The target is an ImmA/IrrE family metallo-endopeptidase from Rothia, or possibly one domain of it: MLFEHTFDLPVPIPPHIEIHPTHLTHAAAYTDGIKCIWIDRTLTRIEARCAITHELMHIARGDTCATSKRERRARRATALALLPRIPHGIKDMPLQTVADEHNVTPAVLTDRILIERGEL

The starting binder is a 125-residue nanobody: QVQLVESGGGSVQAGGSLRLSCAASGSISRFYVVGWFRQAPGKEREGVAALFIPVGITYYANSVKGRFTVSLDNAKNTVYLQMNSLKPEDTALYYCAARLDSESPVFRAYYYDYWGQGTQVTVSA

Modelled complex:
């Protein structure tokens, strides 16, 4: 699918998923948990990559309403999908540089590090 | 409710340094991100620096990278912005802001739920 290639997604987009670029003020993206993803059209390529992946994790589990447990689970799945192995250079480089080199947002890198610590 | 109070603003000559403080009334470790924003007269509010509290990731706008450093003192419940090599273009009202969620765009002000009142920084040529 075009979105998979354009954003270098770590997972395939299931058939019949609809991605709707739109104007969002208070969220980067969200989903109905079934088939639709609304994504803010002003996101950078890296931000969109991470946001689309996150909403796909909700859809994969059928998260039709938000809970803190479902959000935590989606955050964990997203970080592991985008960073299957902890990046090297965590102790030696500015973490902003590590995130950029691995095409993830600082939030995704934060969550991946928390996973290594057993905190997410 | 958590309150954020900025301090440390003032006037300085170009090339000088200032350190801003953002003190939180509650535990600052509850936040996911603490960010610094600034607004110059006649301009839009812009993001300057951010600290991802859980693991200490720092993130900077290109205009301040290498000159500004954000840091945290957990014991004092305070985030600092060290501003070195200041330029007249850095003149602005500086705000501390915080948010609880991990939304991707770092410098989108709408994602920040807690705001300080601001502290003025003035840099003379």
């Amino acid at each position: 699918m075009l979105f998979e290639h354009t954003f270098d997604l770590p997972v395939p987009i299931p058939p019949h998923i609809e991605i709707h670029p739109t104007h969002l003020t208070h969220a980067a993206a969200y989903t109905d948990g079934i088939k639709c993803i609304w994504i803010d059209r002003t996101l950078t390529r890296i931000e969109a990559r991470c946001a689309i992946t996150h909403e796909l994790m909700h859809i994969a589990r059928g998260d039709t309403c938000a809970t803190s447990k479902r959000e935590r689970r989606a955050r964990r799945a997203t970080a592991l999908a985008l960073l299957p192995r902890i990046p090297h250079g965590i102790k030696d480089m500015p973490l902003q540089t590590v995130a950029d080199e691995h095409n993830v947002t600082p939030a995704v890198l934060t969550d991946r590090i928390l996973i290594e610590r057993g905190e997410l | 409710q958590v309150q954020l109070v900025e301090s440390g603003g003032g006037s300085v000559q170009a090339g000088g340094s200032l350190r801003l403080s953002c003190a939180a009334s509650g535990s600052i470790s509850r936040f996911y991100v603490v960010g610094w924003f600034r607004q110059a007269p006649g301009k839009e509010r812009e993001g300057v620096a951010a600290l991802f509290i859980p693991v200490g990731i720092t993130y900077y706008a290109n205009s301040v990278k290498g000159r500004f450093t954000v840091s945290l003192d957990n014991a004092k419940n305070t985030v600092y912005l060290q501003m070195n090599s200041l330029k007249p273009e850095d003149t602005a009202l500086y705000y501390c802001a915080a948010r609880l969620d991990s939304e991707s765009p770092v410098f989108r002000a709408y994602y920040y739920d807690y705001w300080g009142q601001g502290t003025q920084v003035t840099v003379s040529a």

Residues are numbered sequentially along each chain, not by an antibody scheme. All structures and outcomes here are computed, and none is measured in the lab.

The site has two parts. The binder's CDR2 and Y32 of CDR1 lie against a largely helical face of the target, formed by L95, Q96 and P106 to R117. CDR3 reaches the target's T25–A28 loop and nearby D40, T42, L43 and E47. Each round mutates the working design, the best so far, and is compared with it.

What happens with F52→I, Y59→S and S104→H? In CDR2, F52 packs against target P106 and A107, and Y59 against Q96 and P106, while S104 in CDR3 grazes target C50 and T105. Predicted binding is sharply reduced, and no reliable pose emerges. Removing both rings from around target P106 may be the cause.

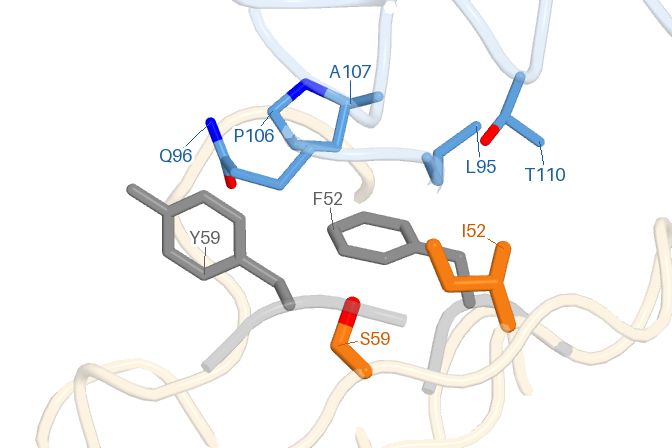
F52→I and Y59→S near target Q96, P106 and A107, with old side chains gray, new ones orange and target residues blue. Dashes in these pictures mark polar contacts in a single prediction; some don't hold up in repeat predictions, and the text doesn't count them.

How do Y32→F, Y110→T and Y111→L fare? Y32 rests on target T110 and hydrogen-bonds to D111 and the A107 backbone. Binder Y110 touches target T25, and Y111 lies along H26 and A27, bonding to the A27 and A28 backbone. The variant scores far below the working design, with its placement uncertain. None of the replacements keeps the tyrosine hydroxyl in place, so lost hydrogen bonds are a plausible reason.

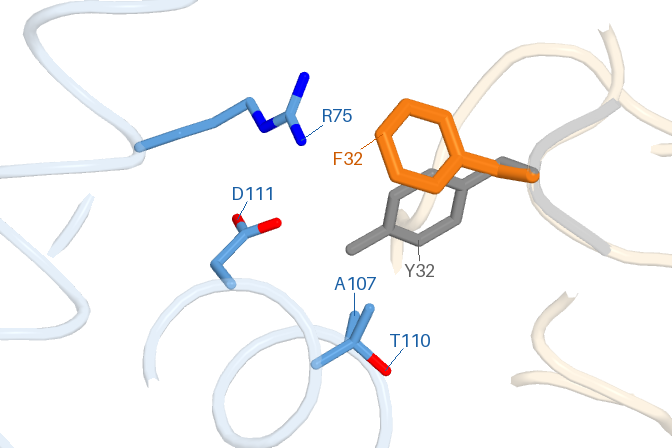
Y32→F, laid onto the earlier design's pose, with target A107, T110 and D111.

What about F52→Y, R99→A and L100→K? F52 sits on target P106 and A107, while the two CDR3 residues make no steady contact. Predicted binding is improved, and this becomes the working design. Y52 keeps the same packing, and binder Y110 gains target A27, though the hydrogen bonds from E103 to target A28 and from Y111 to A27 disappear. The contacts do not clearly explain the gain.

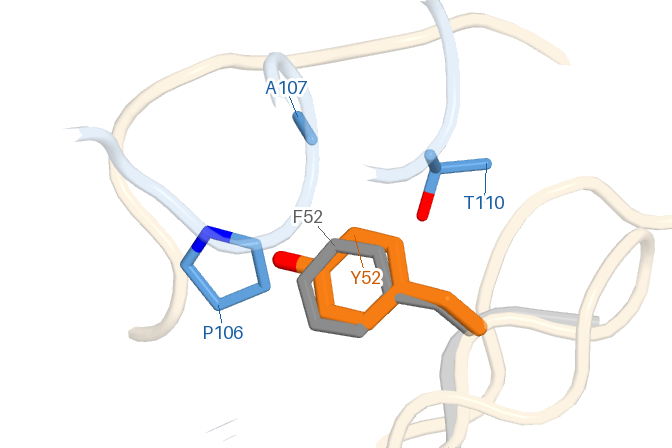
F52→Y beside target P106, A107 and T110.

Where do I57→F, S102→G and S104→D lead? I57 in CDR2 packs on target L95, L109 and T110. In CDR3, S102 leans on target R75 and S104 now hydrogen-bonds to T105. The variant scores above the working design, and all three mutations carry forward. F57 spreads across target L95, Q96, A99, P106 and L109. D104 keeps the hydrogen bond and adds packing on target T105 and A107, while G102 hardly reaches R75. A broad ring plausibly suits this mostly nonpolar patch, though its contribution is not isolated.

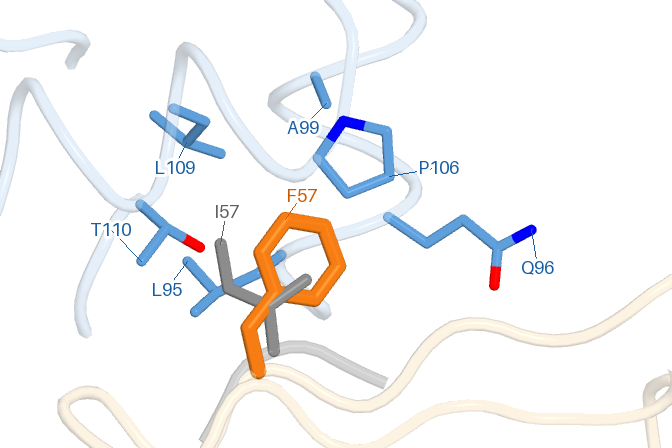
I57→F among target L95, Q96, A99, P106 and L109.

What do G102→W, Y110→N and Y111→W do to CDR3? G102 brushes target R75, while the tyrosines cover the T25–A28 loop and bond to its backbone. Predicted binding is greatly reduced. W102 makes new contacts, including a hydrogen bond to target D111, and W111 packs along the loop, but N110 bonds only to the T25 backbone. The added bulk apparently cannot replace the lost bonds to target A27 and A28.

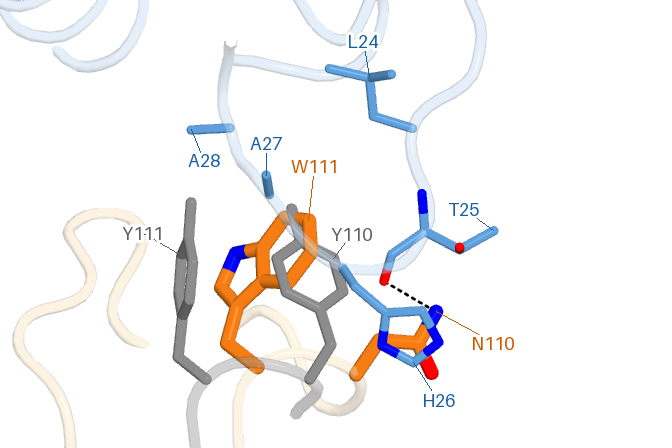
Y111→W and Y110→N along target T25, H26, A27 and A28.

How does the design respond to V55→I and E103→R? V55 in CDR2 packs on target T110, I113, L114 and R117, and E103 in CDR3 sits near the like-charged target E71. Predicted binding is improved, and the working design takes both mutations. I55 has the same partners as valine, and R103 only skims target A107. Relief of charge repulsion is a likely reason, perhaps helped by the slightly larger isoleucine.

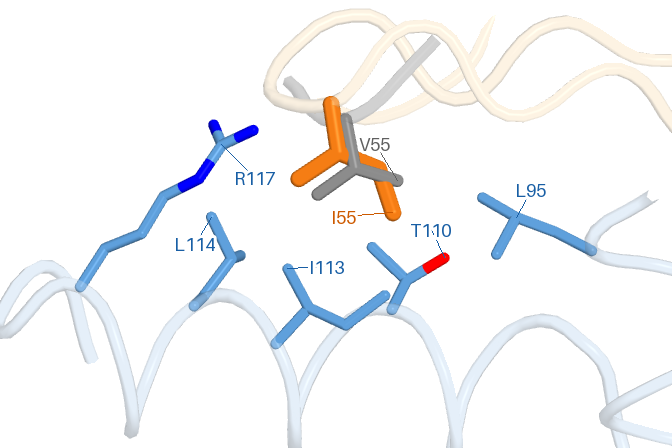
V55→I against target T110, I113, L114 and R117.

What follows from Y32→L, Y52→W and R108→F? Y32 bonds to target A107 and D111, and Y52 packs on P106, A107 and T110. R108 in CDR3 forms a salt bridge with target D40 and a hydrogen bond with T42. The variant scores far below the working design and has no dependable pose. Leucine and phenylalanine cannot make those side-chain bonds, and tryptophan may crowd position 52.

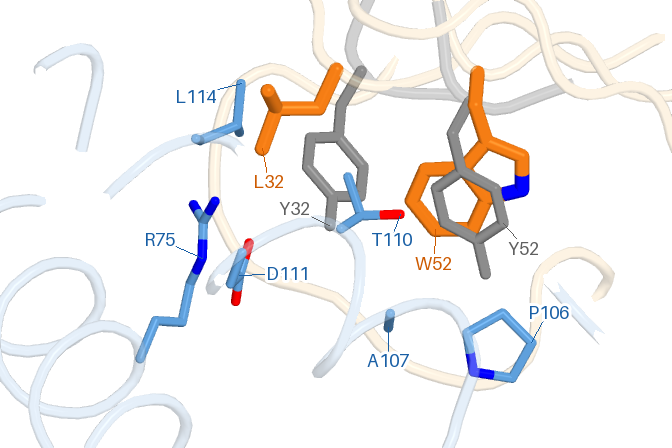
Y52→W and Y32→L near target P106, A107, T110 and D111.

What is the effect of I55→V, P105→A and V106→A? I55 lies on the target helix from T110 to R117. In CDR3, P105 touches target A28, L43 and E47, and V106 has no steady partner. Predicted binding is essentially unchanged, so the working design stays. V55 keeps isoleucine's partners, A105 retains only target E47, and A106 grazes target P106. These positions seem to tolerate trimming, which hints that E103→R matters more than V55→I.

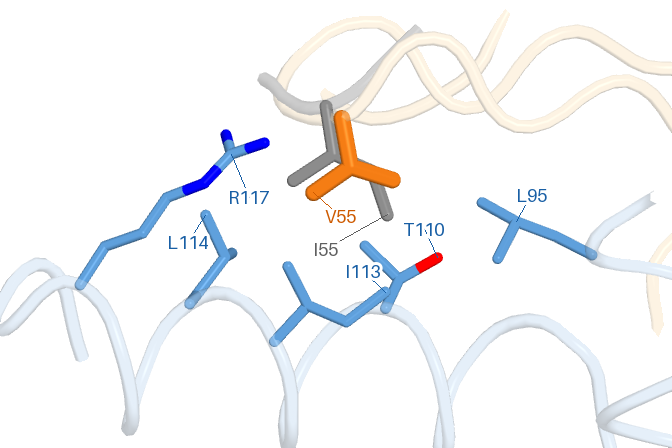
I55→V with target T110, I113, L114 and R117.

How about Y52→I, P105→S and Y111→G? Y52 covers target P106, A107 and T110, P105 meets A28, L43 and E47, and Y111 packs on A27 and A28 and bonds to the latter's backbone. Predicted binding is much reduced, and the binder cannot be placed with confidence. Since alanine appears tolerated at 105, the two lost rings are the likelier cause.

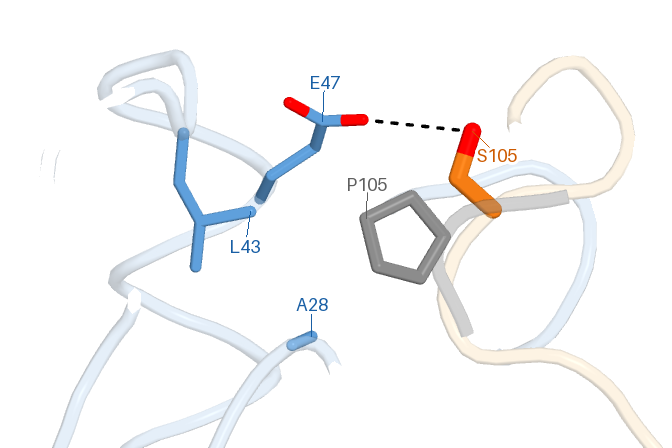
P105→S near target A28, L43 and E47.

What comes of Y52→N and F57→K? Both rings touch target P106, with Y52 also on A107 and T110, and F57 on L95, Q96 and L109. The pair scores far below the working design, without a trustworthy pose. Polar and charged groups probably make poor cover for this largely hydrophobic surface.

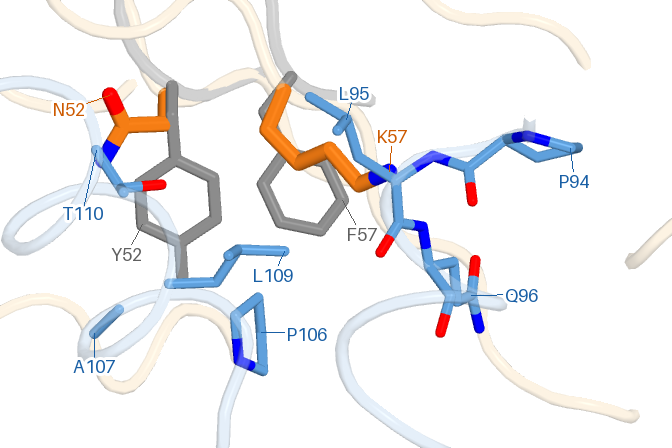
F57→K and Y52→N, laid onto the earlier design's pose, with target L95, P106, L109 and T110.

And F57→K together with R108→W and Y110→K? F57 occupies the patch around target L95, R108 pairs with D40, and Y110 lines T25 to A27, bonding to the A27 and A28 backbone. Predicted binding is heavily reduced. K57 bonds to the backbone of target I90 and M93 but packs only on L95. W108 touches target D40 without a salt bridge, and K110 touches only H26. Both halves of the site lose their earlier chemistry, so the blame may be shared.

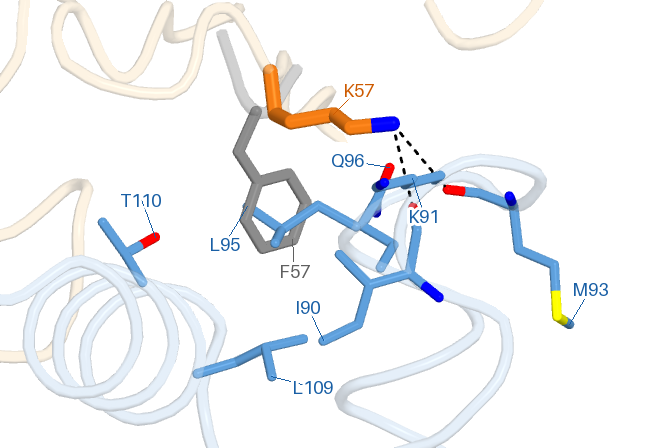
F57→K near target I90, M93 and L95.

What results from F57→Y and Y110→L? F57 rests on target L95, Q96, P106 and L109, and Y110 packs and bonds along the T25–A28 loop. This variant scores far below the working design. Y57 keeps the packing and adds a hydrogen bond to the target L95 backbone, whereas L110 touches only T25. That points to position 110, although the new hydroxyl at 57 could also carry a cost.

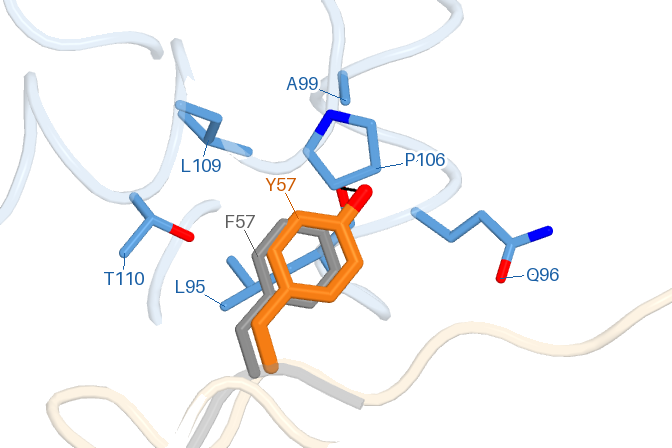
F57→Y among target L95, Q96, P106 and L109.

How do Y52→T, Y59→I and R108→Y turn out? The CDR2 tyrosines flank target P106, with Y59 also on Q96, and R108 binds D40 and T42. Predicted binding is reduced by a wide margin. T52 scarcely reaches target T110, I59 keeps only P106, and Y108 trades the D40 salt bridge for a hydrogen bond. Binder Y60 also loses its backbone bond to target Q96, and I55 leaves L114 and R117, suggesting that CDR2 sits less snugly.

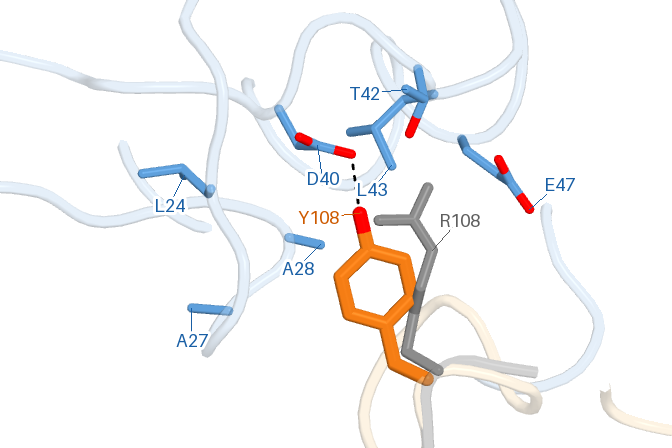
R108→Y near target A27, A28, D40 and T42.

What do P54→M, I55→M and F57→L do to CDR2? P54 packs on target L114 and bonds through its backbone to R117, I55 spans T110 to R117, and F57 covers the L95 patch. The variant scores far below the working design. M54 loses the bond to target R117, M55 loses T110, and L57 keeps only L95 and P106. All three remain nonpolar, so shape and rigidity probably matter too.

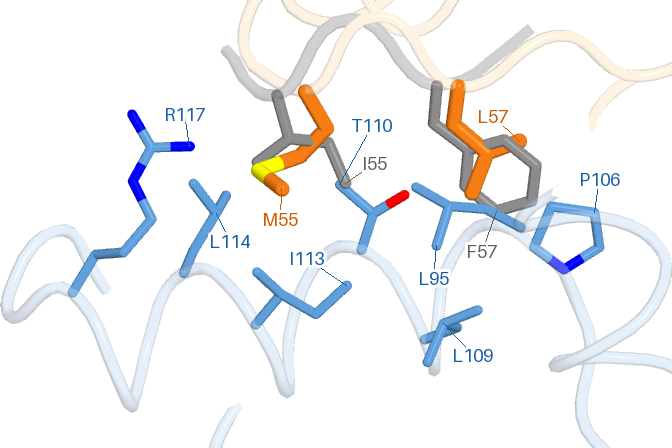
I55→M and F57→L with target L95, P106, T110, I113 and L114.

What happens when Y52→N, I55→V and F57→K are combined? The old side chains cover the helical face, from target L95 and P106 to R117. Predicted binding is strongly reduced, and no convincing pose is found. Y52→N and F57→K do similarly without I55→V, so valine is unlikely to be responsible.

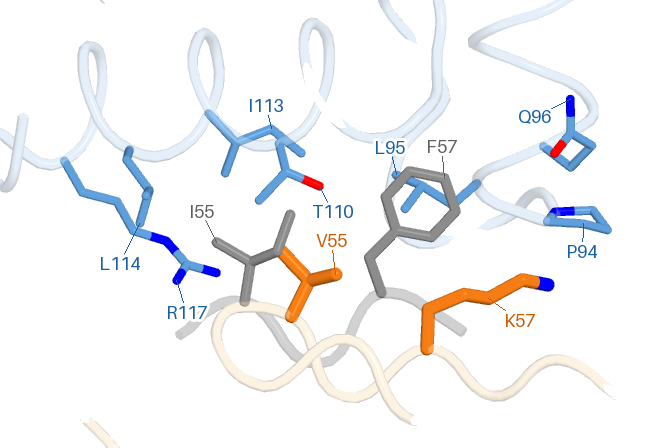
I55→V and F57→K near target L95, T110, I113 and L114.

Where do F57→Y, Y59→I and G102→E take the design? F57 and Y59 both pack on target Q96 and P106, and G102 just brushes R75. The variant scores far below the working design. Y57 bonds to the target Q96 backbone, and E102 packs on R75 and A107 without a salt bridge. I59 makes only faint contact, and binder Y60 again loses its bond to target Q96, suggesting that the Y59 ring helps seat this edge.

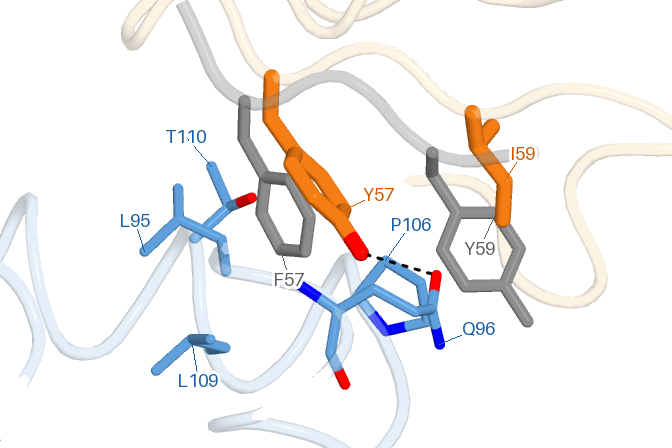
F57→Y and Y59→I beside target L95, Q96 and P106.

What about Y52→L, Y59→E and D104→Q? The tyrosines pack around target P106, while D104 bonds to T105 and touches A107. Predicted binding is markedly reduced. L52 and Q104 keep their predecessors' partners, but E59 loses target Q96. Binder Y60 loses its bond there too, and I55 slips off target L114 and R117. The missing rings may let CDR2 shift.

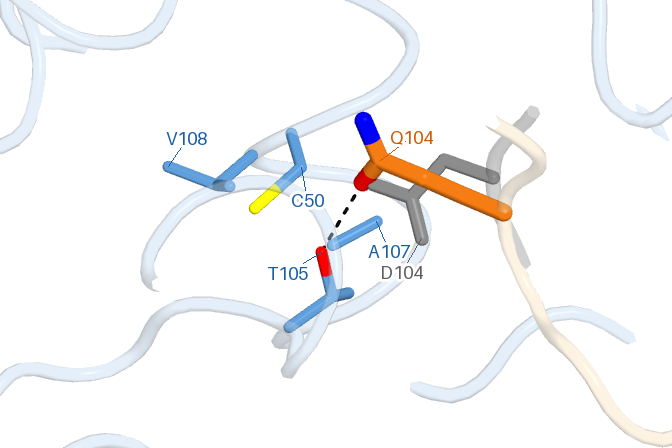
D104→Q near target C50, T105, A107 and V108.

The best design overall comes from the sixth round and carries F52→Y, V55→I, I57→F, R99→A, L100→K, S102→G, E103→R and S104→D. Its predicted binding is greatly improved over the start, and its interface is modelled with confidence.

Its sequence is: QVQLVESGGGSVQAGGSLRLSCAASGSISRFYVVGWFRQAPGKEREGVAALYIPIGFTYYANSVKGRFTVSLDNAKNTVYLQMNSLKPEDTALYYCAAAKDGRDPVFRAYYYDYWGQGTQVTVSA

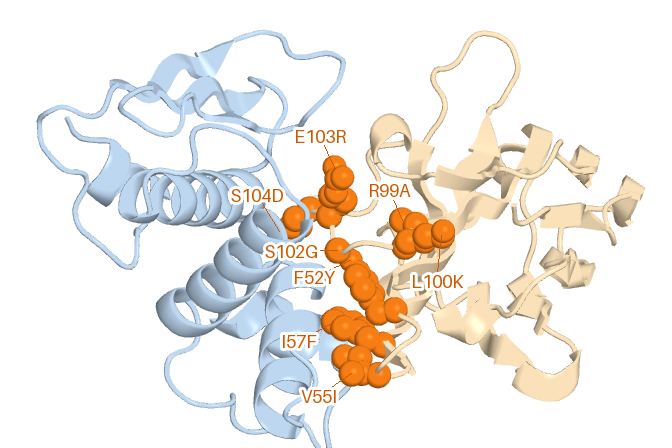
The final complex, with the target pale blue, the binder pale orange and side chains that differ from the start as orange spheres.

Because mutations come in groups, the lessons for single positions are inferences. On the target's helical face, the predictions favor aromatic binder residues around P106: Y52, F57 and Y59. They also favor binder P54 and a branched isoleucine or valine at 55 against the target helix bearing L114, with Y32 bonding to target D111. In CDR3, they favor Y110 and Y111 along the target's T25–A28 loop, R108 opposite target D40, and D104 beside target T105, while binder positions 105 and 106 appear more forgiving. They argue against an acid at 103 near target E71, lysine at 57, nonaromatic residues at 52 and 59, and giving up the R108 salt bridge or the tyrosines' hydrogen bonds for extra bulk.